Researcher: The target is an MBL fold metallo-hydrolase from Trueperella pecoris, and a nanobody covers a patch of its surface loops.

Target sequence: MYGIGVYVVGPWQANCYVLSATGSVIIDPGAEPEVLLKALGGRNLEGILLTHCHSDHIGAVNELVAATGAPVYIGLHDAEGARDPRLSGFFEEGSSYAVNDFAAEWGDGHVFDWTGGTLEVIATPGHTPGSVCFLDRKNSVIYTGDTLFADGIGSTQYARASRTDLVKSLKKLGALPEELRILPGHGMSSTLRIEKLRNPYLI

Starting nanobody: QVQLVETGGGLVQPGGSLRLSCTASGFEFGLNDMTWYRQAPGKQRELVAVIFSFGNRKNYTDSVRGRFTISRDNTKNMVYLQMNSLKPEDTAVYYCNVKGSSSWGQGTQVTVSS

The two are predicted to dock like this:
């Protein structure tokens, strides 16, 4: 199994996951690119994977790309949001930061292979139109971004959010194997079993 | 419709304390991260504190860390900001908000002056 480093970054305390095997993958590099570059330890950065387009999850992408040349991937309907500071939330933070270039925009069921294994894309719109989870089926891990948290779910107060879509996406996640370890965009890890028993929004 | 009503501001001497309150409505309060911002004359509105919807997690801008405490009461849909050891540079209009919303209340004026 590859190593998982969790880096809590920026003022919104978003979880950035640095996956390490022969090479590395970064999920949601929201801030502090110097810390994240050191975490790579000289490994090739095989991909920057974004669960969604919000500022606290993408805010170090450009710096990582400049340093590594790594390809950037996002869910199909969130590239527009990442390019527009008003949709990502950078505008309200006083910033014009945007992520413009993507190697691909992934749909539901896409499979990403890297030196540490395989990540399957699960489309989970609601918090944003292009929100995705990354499923590591072999190692029983799912990176849920801001769709599902320990004892919580993603807010739908954002532009282009949909509570109806979020409810459908949560039902989709609830059908997955209960042993899955949930690694969310914020806060503590959990398991799908625990969340189905105790999360008021999955009960 | 998001509605936010801030209260508790006033005039206080340096070193003093104030407790701000925010009543929130028009959204699912318990699902949402709540914030305090402030805006001093001639300056941009800046984030002061955030309290997350879960995990008993909070964060603060560096200039207030250790002096201000954000808290929430999900049964009353209220957010609070306890401000201790106040300094003249804390003088501003203070606003609460819900993360992700562009709707703002009227705010509450805090003035720290000798």

What does that surface offer?

Modeller: The target's W12 is a hub for the binder's T35, L47, V50, F52 and K99. Around it lie the target's P11, Q13, acidic D56, aromatic F149 and Y158, and polar S155 and Q157. Numbering is sequential along each chain, without an antibody scheme. All structures and effects here come from computation, not experiment.

Researcher: Take the binder substitutions F52->L, S53->G, N56->F and R57->S in CDR2. F52 rests against the target's W12 and Q13, R57 grazes Q13, H186 and G187, and the other two make no lasting contact.

Modeller: This mutant is predicted to be severely damaging, and no reliable pose emerges. Losing the ring beside W12 may matter, but the substitutions cannot be separated.

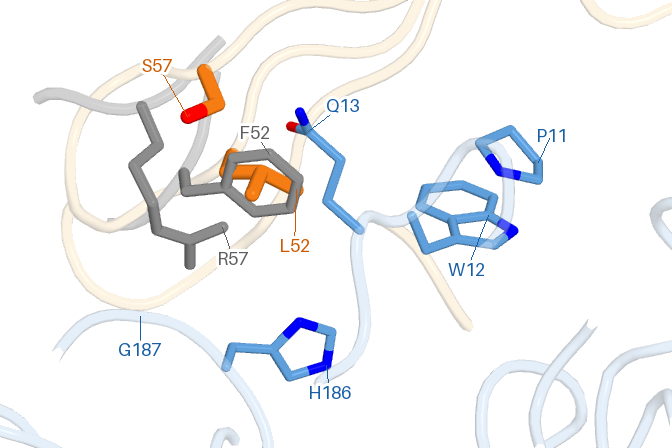
F52->L and R57->S near the target's W12, Q13 and H186, with old side chains gray, new ones orange and target residues blue. Dashes in these pictures mark polar contacts in a single prediction; the text goes by what most predictions agree on, which may be fewer bonds.

Researcher: What about K99->R in CDR3? The lysine lies against the target's W12 and Y158 and forms a salt bridge with D56.

Modeller: That is predicted to be advantageous, and the mutant becomes the incumbent, the best design so far. Arginine keeps the same partners. Its flat, charged guanidinium group may fit better between aromatic rings and a carboxylate.

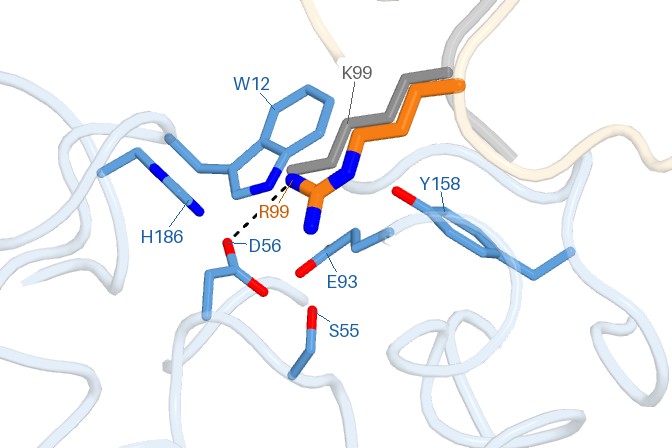
K99->R with the target's W12, D56 and Y158.

Researcher: And G100->E? This CDR3 glycine only brushes the target's Q157 and Y158.

Modeller: It is predicted to be highly damaging, with no dependable placement of the binder. A carboxylate may be unwelcome near the target's acidic D56 and E92, or the loop may need glycine's flexibility.

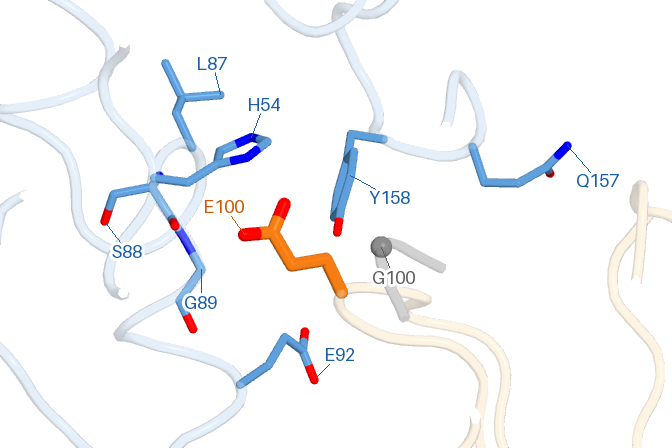
G100->E near the target's E92, Q157 and Y158.

Researcher: Suppose that glycine changes by G100->R, alongside F52->I at the ring touching the target's W12 and Q13.

Modeller: The pair is predicted to be damaging. R100 forms a salt bridge with the target's D56 and hydrogen bonds with H54 and Y158. However, I52 keeps only W12, and the binder's L47 loses W12. The new contacts may come at the expense of the fit around that tryptophan.

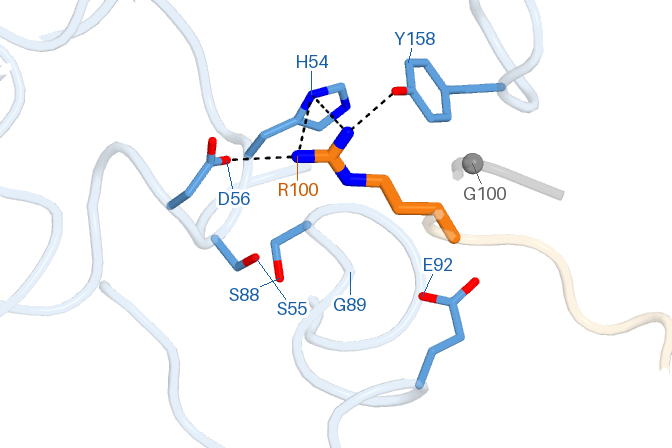
G100->R with the target's H54, D56 and Y158.

Researcher: How do R57->S and R99->K fare? In the incumbent, R57 hydrogen-bonds to the target's Q13, while R99 meets W12, Y158 and D56.

Modeller: They are predicted to be damaging, although serine and lysine keep those contacts. Giving up the earlier gain from arginine at 99 could account for it, leaving the serine's effect uncertain.

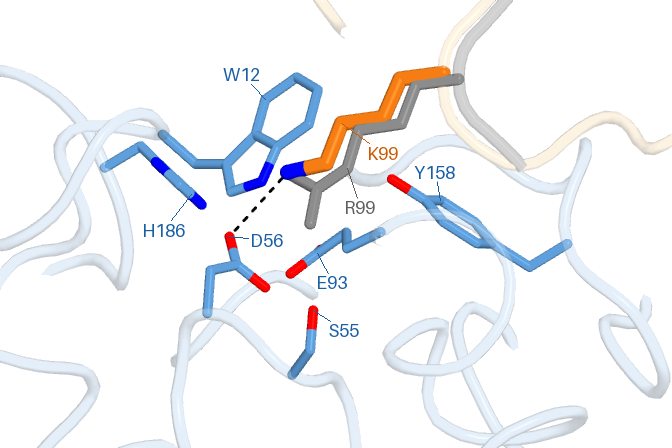
R99->K among the target's W12, D56 and Y158.

Researcher: Consider L31->F, F54->Y, N59->I and S102->Q. L31 in CDR1 leans on the target's Y201, and F54 on F149. N59 hydrogen-bonds to the P11 backbone and touches Q13, while S102 skims E92.

Modeller: The combination is predicted to be damaging. F31 and Y54 keep their partners, and Q102 bonds to the backbone of the target's R86. I59 contacts W12 and Q13 but cannot make the P11 bond, and the binder's F52 loses both its partners. That disturbance is a plausible cause, though it is not isolated.

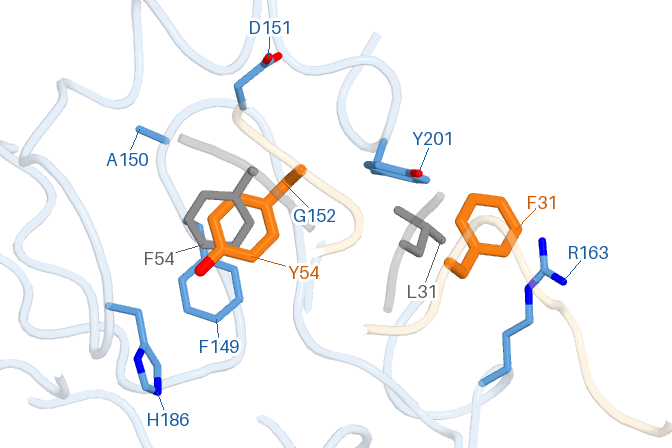
F54->Y and L31->F with the target's F149 and Y201.

Researcher: What of R57->L with R99->P? These replace the arginines that bond to the target's Q13 and D56.

Modeller: Here the prediction is severely damaging, and the complex has no trustworthy arrangement. Neither new side chain can form those polar contacts, and proline may also distort CDR3.

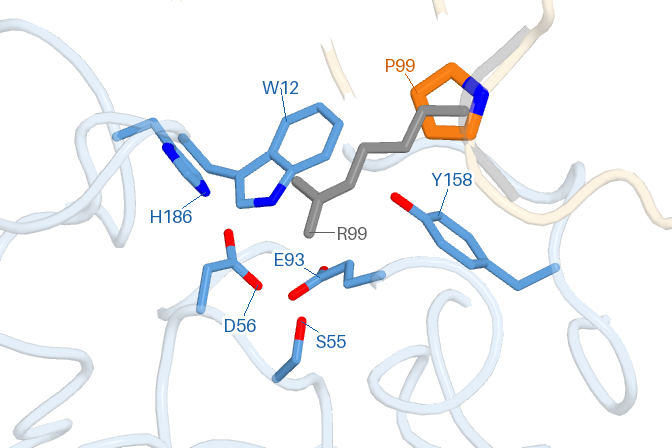
R99->P laid onto the earlier design's pose, near the target's W12, D56 and Y158.

Researcher: Take F27->L, L31->R, R57->H and R99->K. The old residues contact the target's Q157, Y201, Q13 and the W12, D56 and Y158 cluster, respectively.

Modeller: Together they are predicted to be very damaging, leaving the binding mode unresolved. Lysine at 99 gives a defined pose in the starting design, so the other substitutions probably contribute.

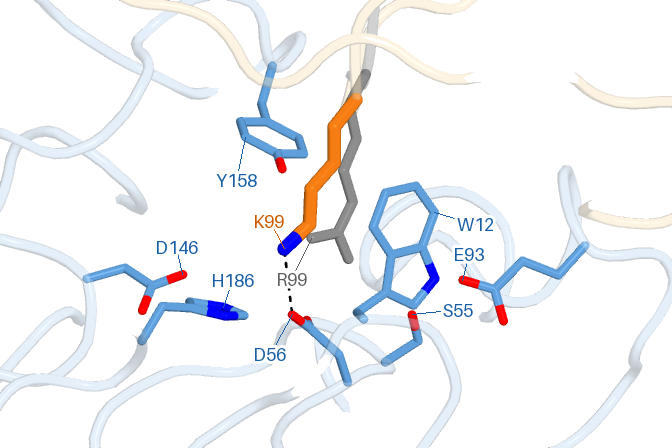
R99->K near the target's W12, D56 and Y158.

Researcher: And N32->R with R99->F? N32 in CDR1 hydrogen-bonds to the target's S155, and R99 sits between D56 and the rings of W12 and Y158.

Modeller: This mutant is predicted to be severely damaging, with no convincing docking. Phenylalanine might suit the rings, but it cannot pair with D56. Arginine may also be too large at 32.

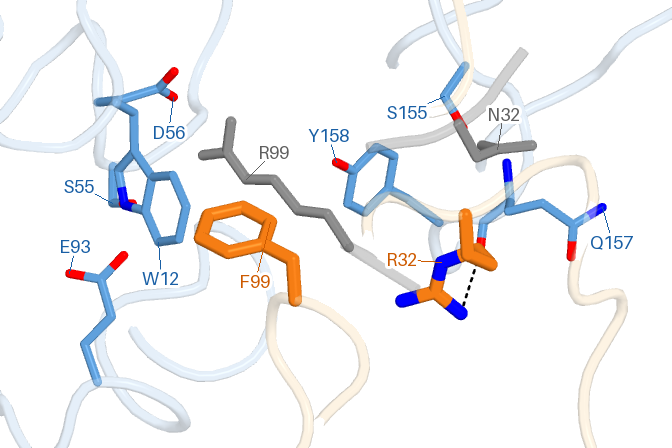
R99->F and N32->R near the target's W12, D56 and S155.

Researcher: How about L31->G and K58->R? L31 touches the target's Y201, and K58 in CDR2 makes only glancing contact with Q13.

Modeller: The pair is predicted to be advantageous and becomes the incumbent. G31 gives up Y201 and just brushes S155, while R58 remains marginal at Q13. The contacts do not explain the gain, but the one with Y201 appears dispensable.

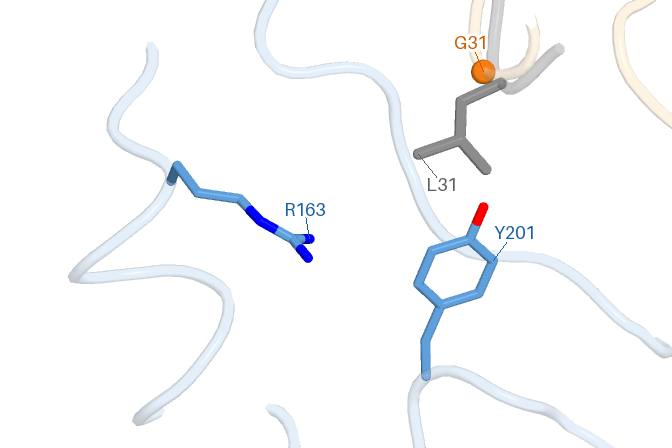
L31->G near the target's R163 and Y201.

Researcher: What does T35->M do? This CDR1 threonine sits against the target's W12.

Modeller: On its own it is predicted to be highly damaging. Methionine makes no stable contact with the target. The space beside W12 probably suits a compact side chain better than a long, flexible one.

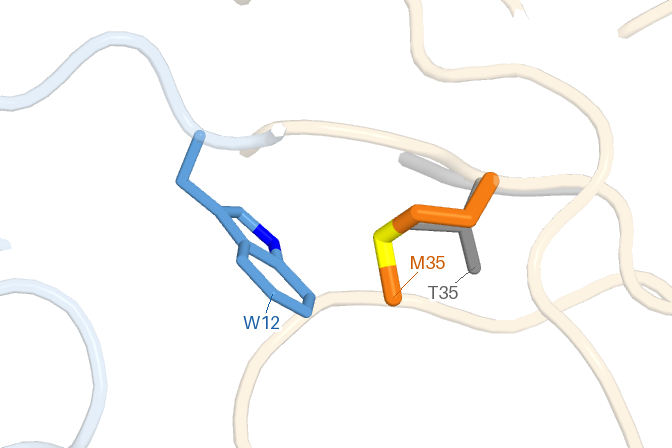
T35->M beside the target's W12.

Researcher: Consider N32->Y and R99->Y, replacing the residues that bond to the target's S155 and D56.

Modeller: These are predicted to be severely damaging, and no credible pose results. Tyrosine can hydrogen-bond, but it offers D56 no positive charge, and its ring may crowd position 32. Either could be responsible.

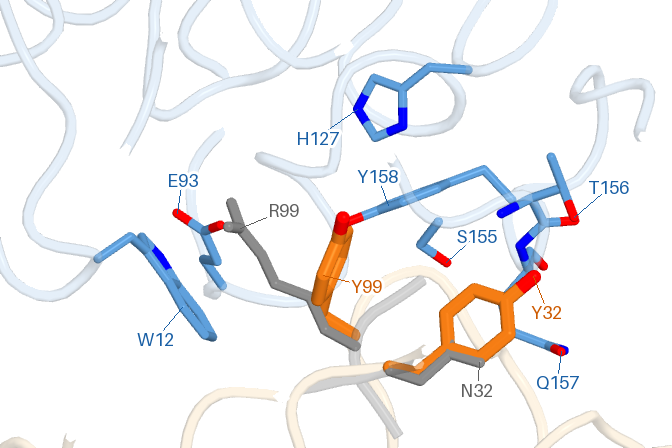
R99->Y and N32->Y laid onto the earlier design's pose, near the target's W12, S155 and Y158.

Researcher: What about F52->L, G55->N, R57->S and R99->K? F52 touches the target's W12 and Q13, G55 has no regular partner, R57 bonds to Q13, and R99 engages W12, Y158 and D56.

Modeller: The set is predicted to be very damaging. L52 and S57 retain their partners, and N55 grazes Q13. K99 keeps W12 and D56 but loses Y158, and the binder's F54 moves from F149 to G187. Poorer packing against the target's aromatic residues may be the cost.

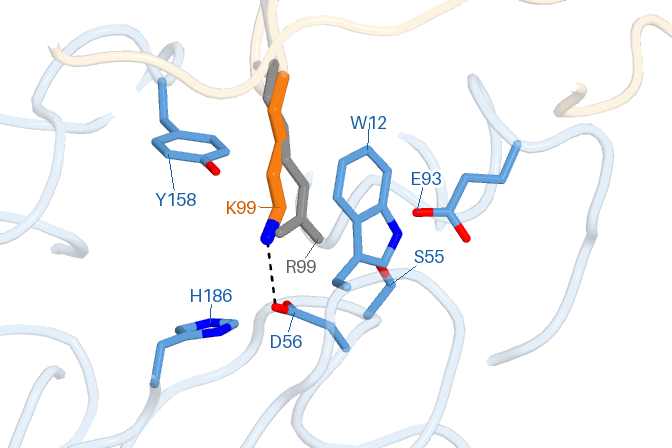
R99->K with the target's W12, D56 and Y158.

Researcher: And R99->Q alone, at the arginine that touches the target's W12 and Y158 and pairs with D56?

Modeller: That is predicted to be severely damaging, and the binder has no well-defined position. Glutamine is polar but shorter and neutral. With nothing else changed, this is the clearest sign that the site needs a long, positive side chain.

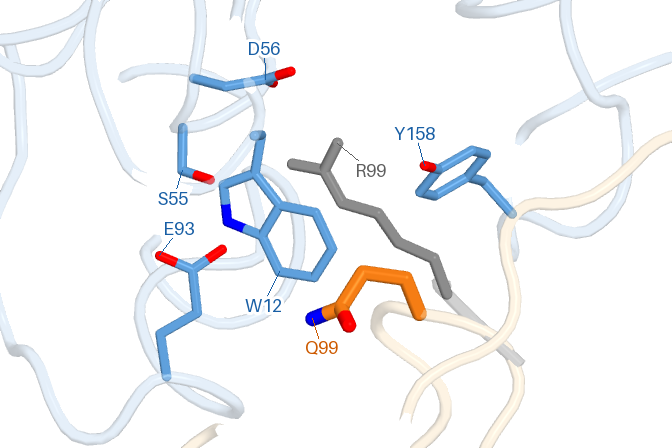
R99->Q laid onto the earlier design's pose, near the target's W12, D56 and Y158.

Researcher: How does N59->L fare? This CDR2 asparagine bonds to the backbone of the target's P11 and lies against Q13.

Modeller: It is predicted to be highly damaging. Leucine contacts W12 and Q13 without the P11 bond. The binder's F52 loses W12 and Q13, and R57 loses its bond to Q13. The isoleucine mutant shows the same loss at F52, suggesting that a hydrophobic residue at 59 both removes an anchor and displaces the neighbouring ring.

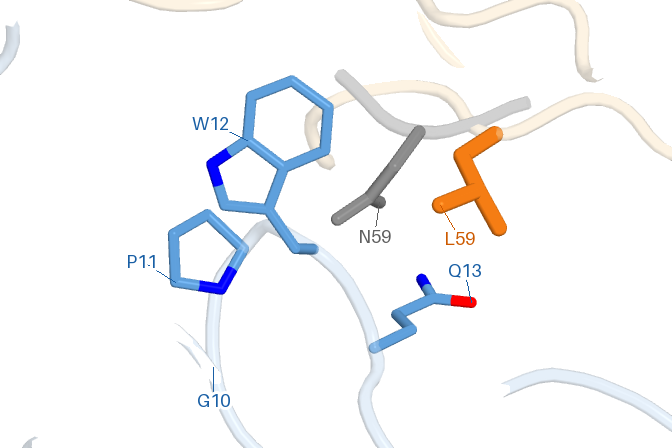
N59->L with the target's P11, W12 and Q13.

Researcher: Take N32->Q and M34->L in CDR1, with V98->A and S101->K in CDR3. N32 bonds to the target's S155, M34 has no consistent partner, V98 touches Q157, and S101 skims E92.

Modeller: This mutant is predicted to be advantageous and takes over as the incumbent. Q32 bonds to both S155 and Q157, and K101 lies along Q157 and bonds to its backbone. L34 stays out of contact, while A98 brushes E92. The binder's E28 gains a backbone bond to Q157, and its framework residues Y37 and R45 reach E93 and the F91 backbone, respectively. Its F27 loses Q157, and R57 loses its Q13 bond. The wider polar network probably outweighs those losses, though no single substitution can take the credit.

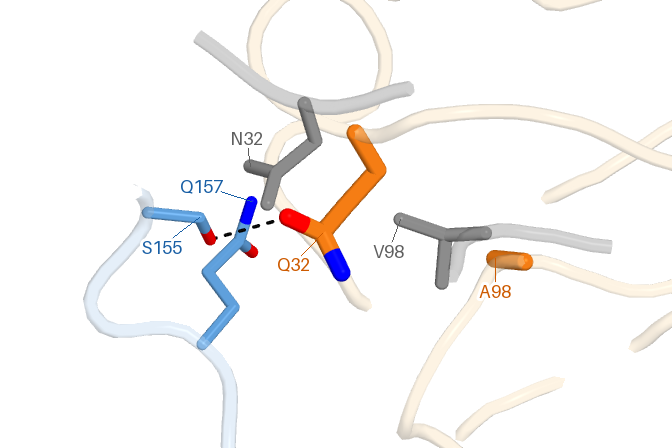
N32->Q and V98->A with the target's S155 and Q157.

Researcher: What about F54->I and N97->Y? F54 rests on the target's F149, and N97 in CDR3 lies against E92 and hydrogen-bonds to it.

Modeller: They are predicted to be severely damaging. I54 touches F149 and G152, Y97 keeps E92, and R99 gains a salt bridge with E93. However, the binder's R45 loses its bonds to the backbone of F91 and E92. The larger tyrosine may push that helix away, or the loss of ring packing at F149 may matter.

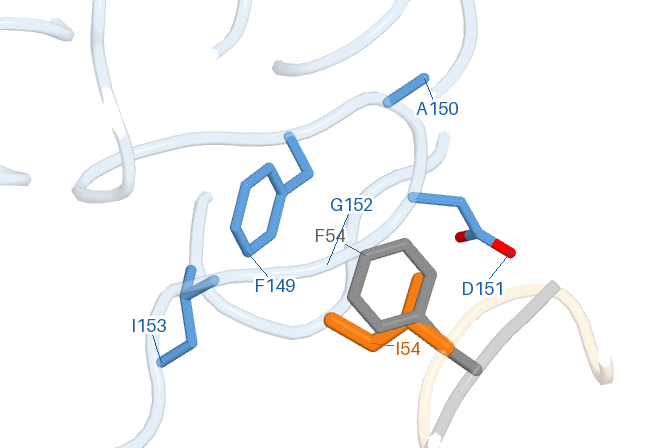
F54->I with the target's F149 and G152.

Researcher: Which design is best overall, and what does this target want?

Modeller: The best carries L31->G, N32->Q, M34->L, K58->R, V98->A, K99->R and S101->K. It is predicted to be far better than the start, with a confidently modelled interface.

Final sequence: QVQLVETGGGLVQPGGSLRLSCTASGFEFGGQDLTWYRQAPGKQRELVAVIFSFGNRRNYTDSVRGRFTISRDNTKNMVYLQMNSLKPEDTAVYYCNARGKSSWGQGTQVTVSS

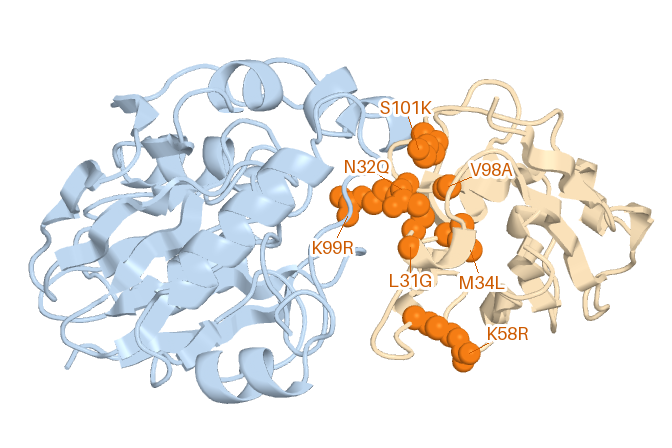
The whole final complex, with the target pale blue, the binder pale orange and side chains that differ from the start as orange spheres.

Modeller: The predictions favor a long, positive side chain at binder position 99, preferably arginine, against the target's W12 and D56. Around W12 they favor compact T35, hydrophobic L47 and V50, and aromatic F52, with N59 bonding to the P11 backbone. The binder's F54 covers F149, while Q32 and K101 supply hydrogen bonds along the S155 to Q157 loop. The target's F91 to E93 helix is held by the binder's Y37, R45, N97, W104 and CDR3 backbone.

The clearest things to avoid, each predicted to be damaging on its own, are neutral glutamine at 99, glutamate at 100, methionine at 35 and leucine at 59. Replacing the rings at 52 or 54, or putting arginine or tyrosine at 32, is also disfavored, though that evidence comes only from combined substitutions.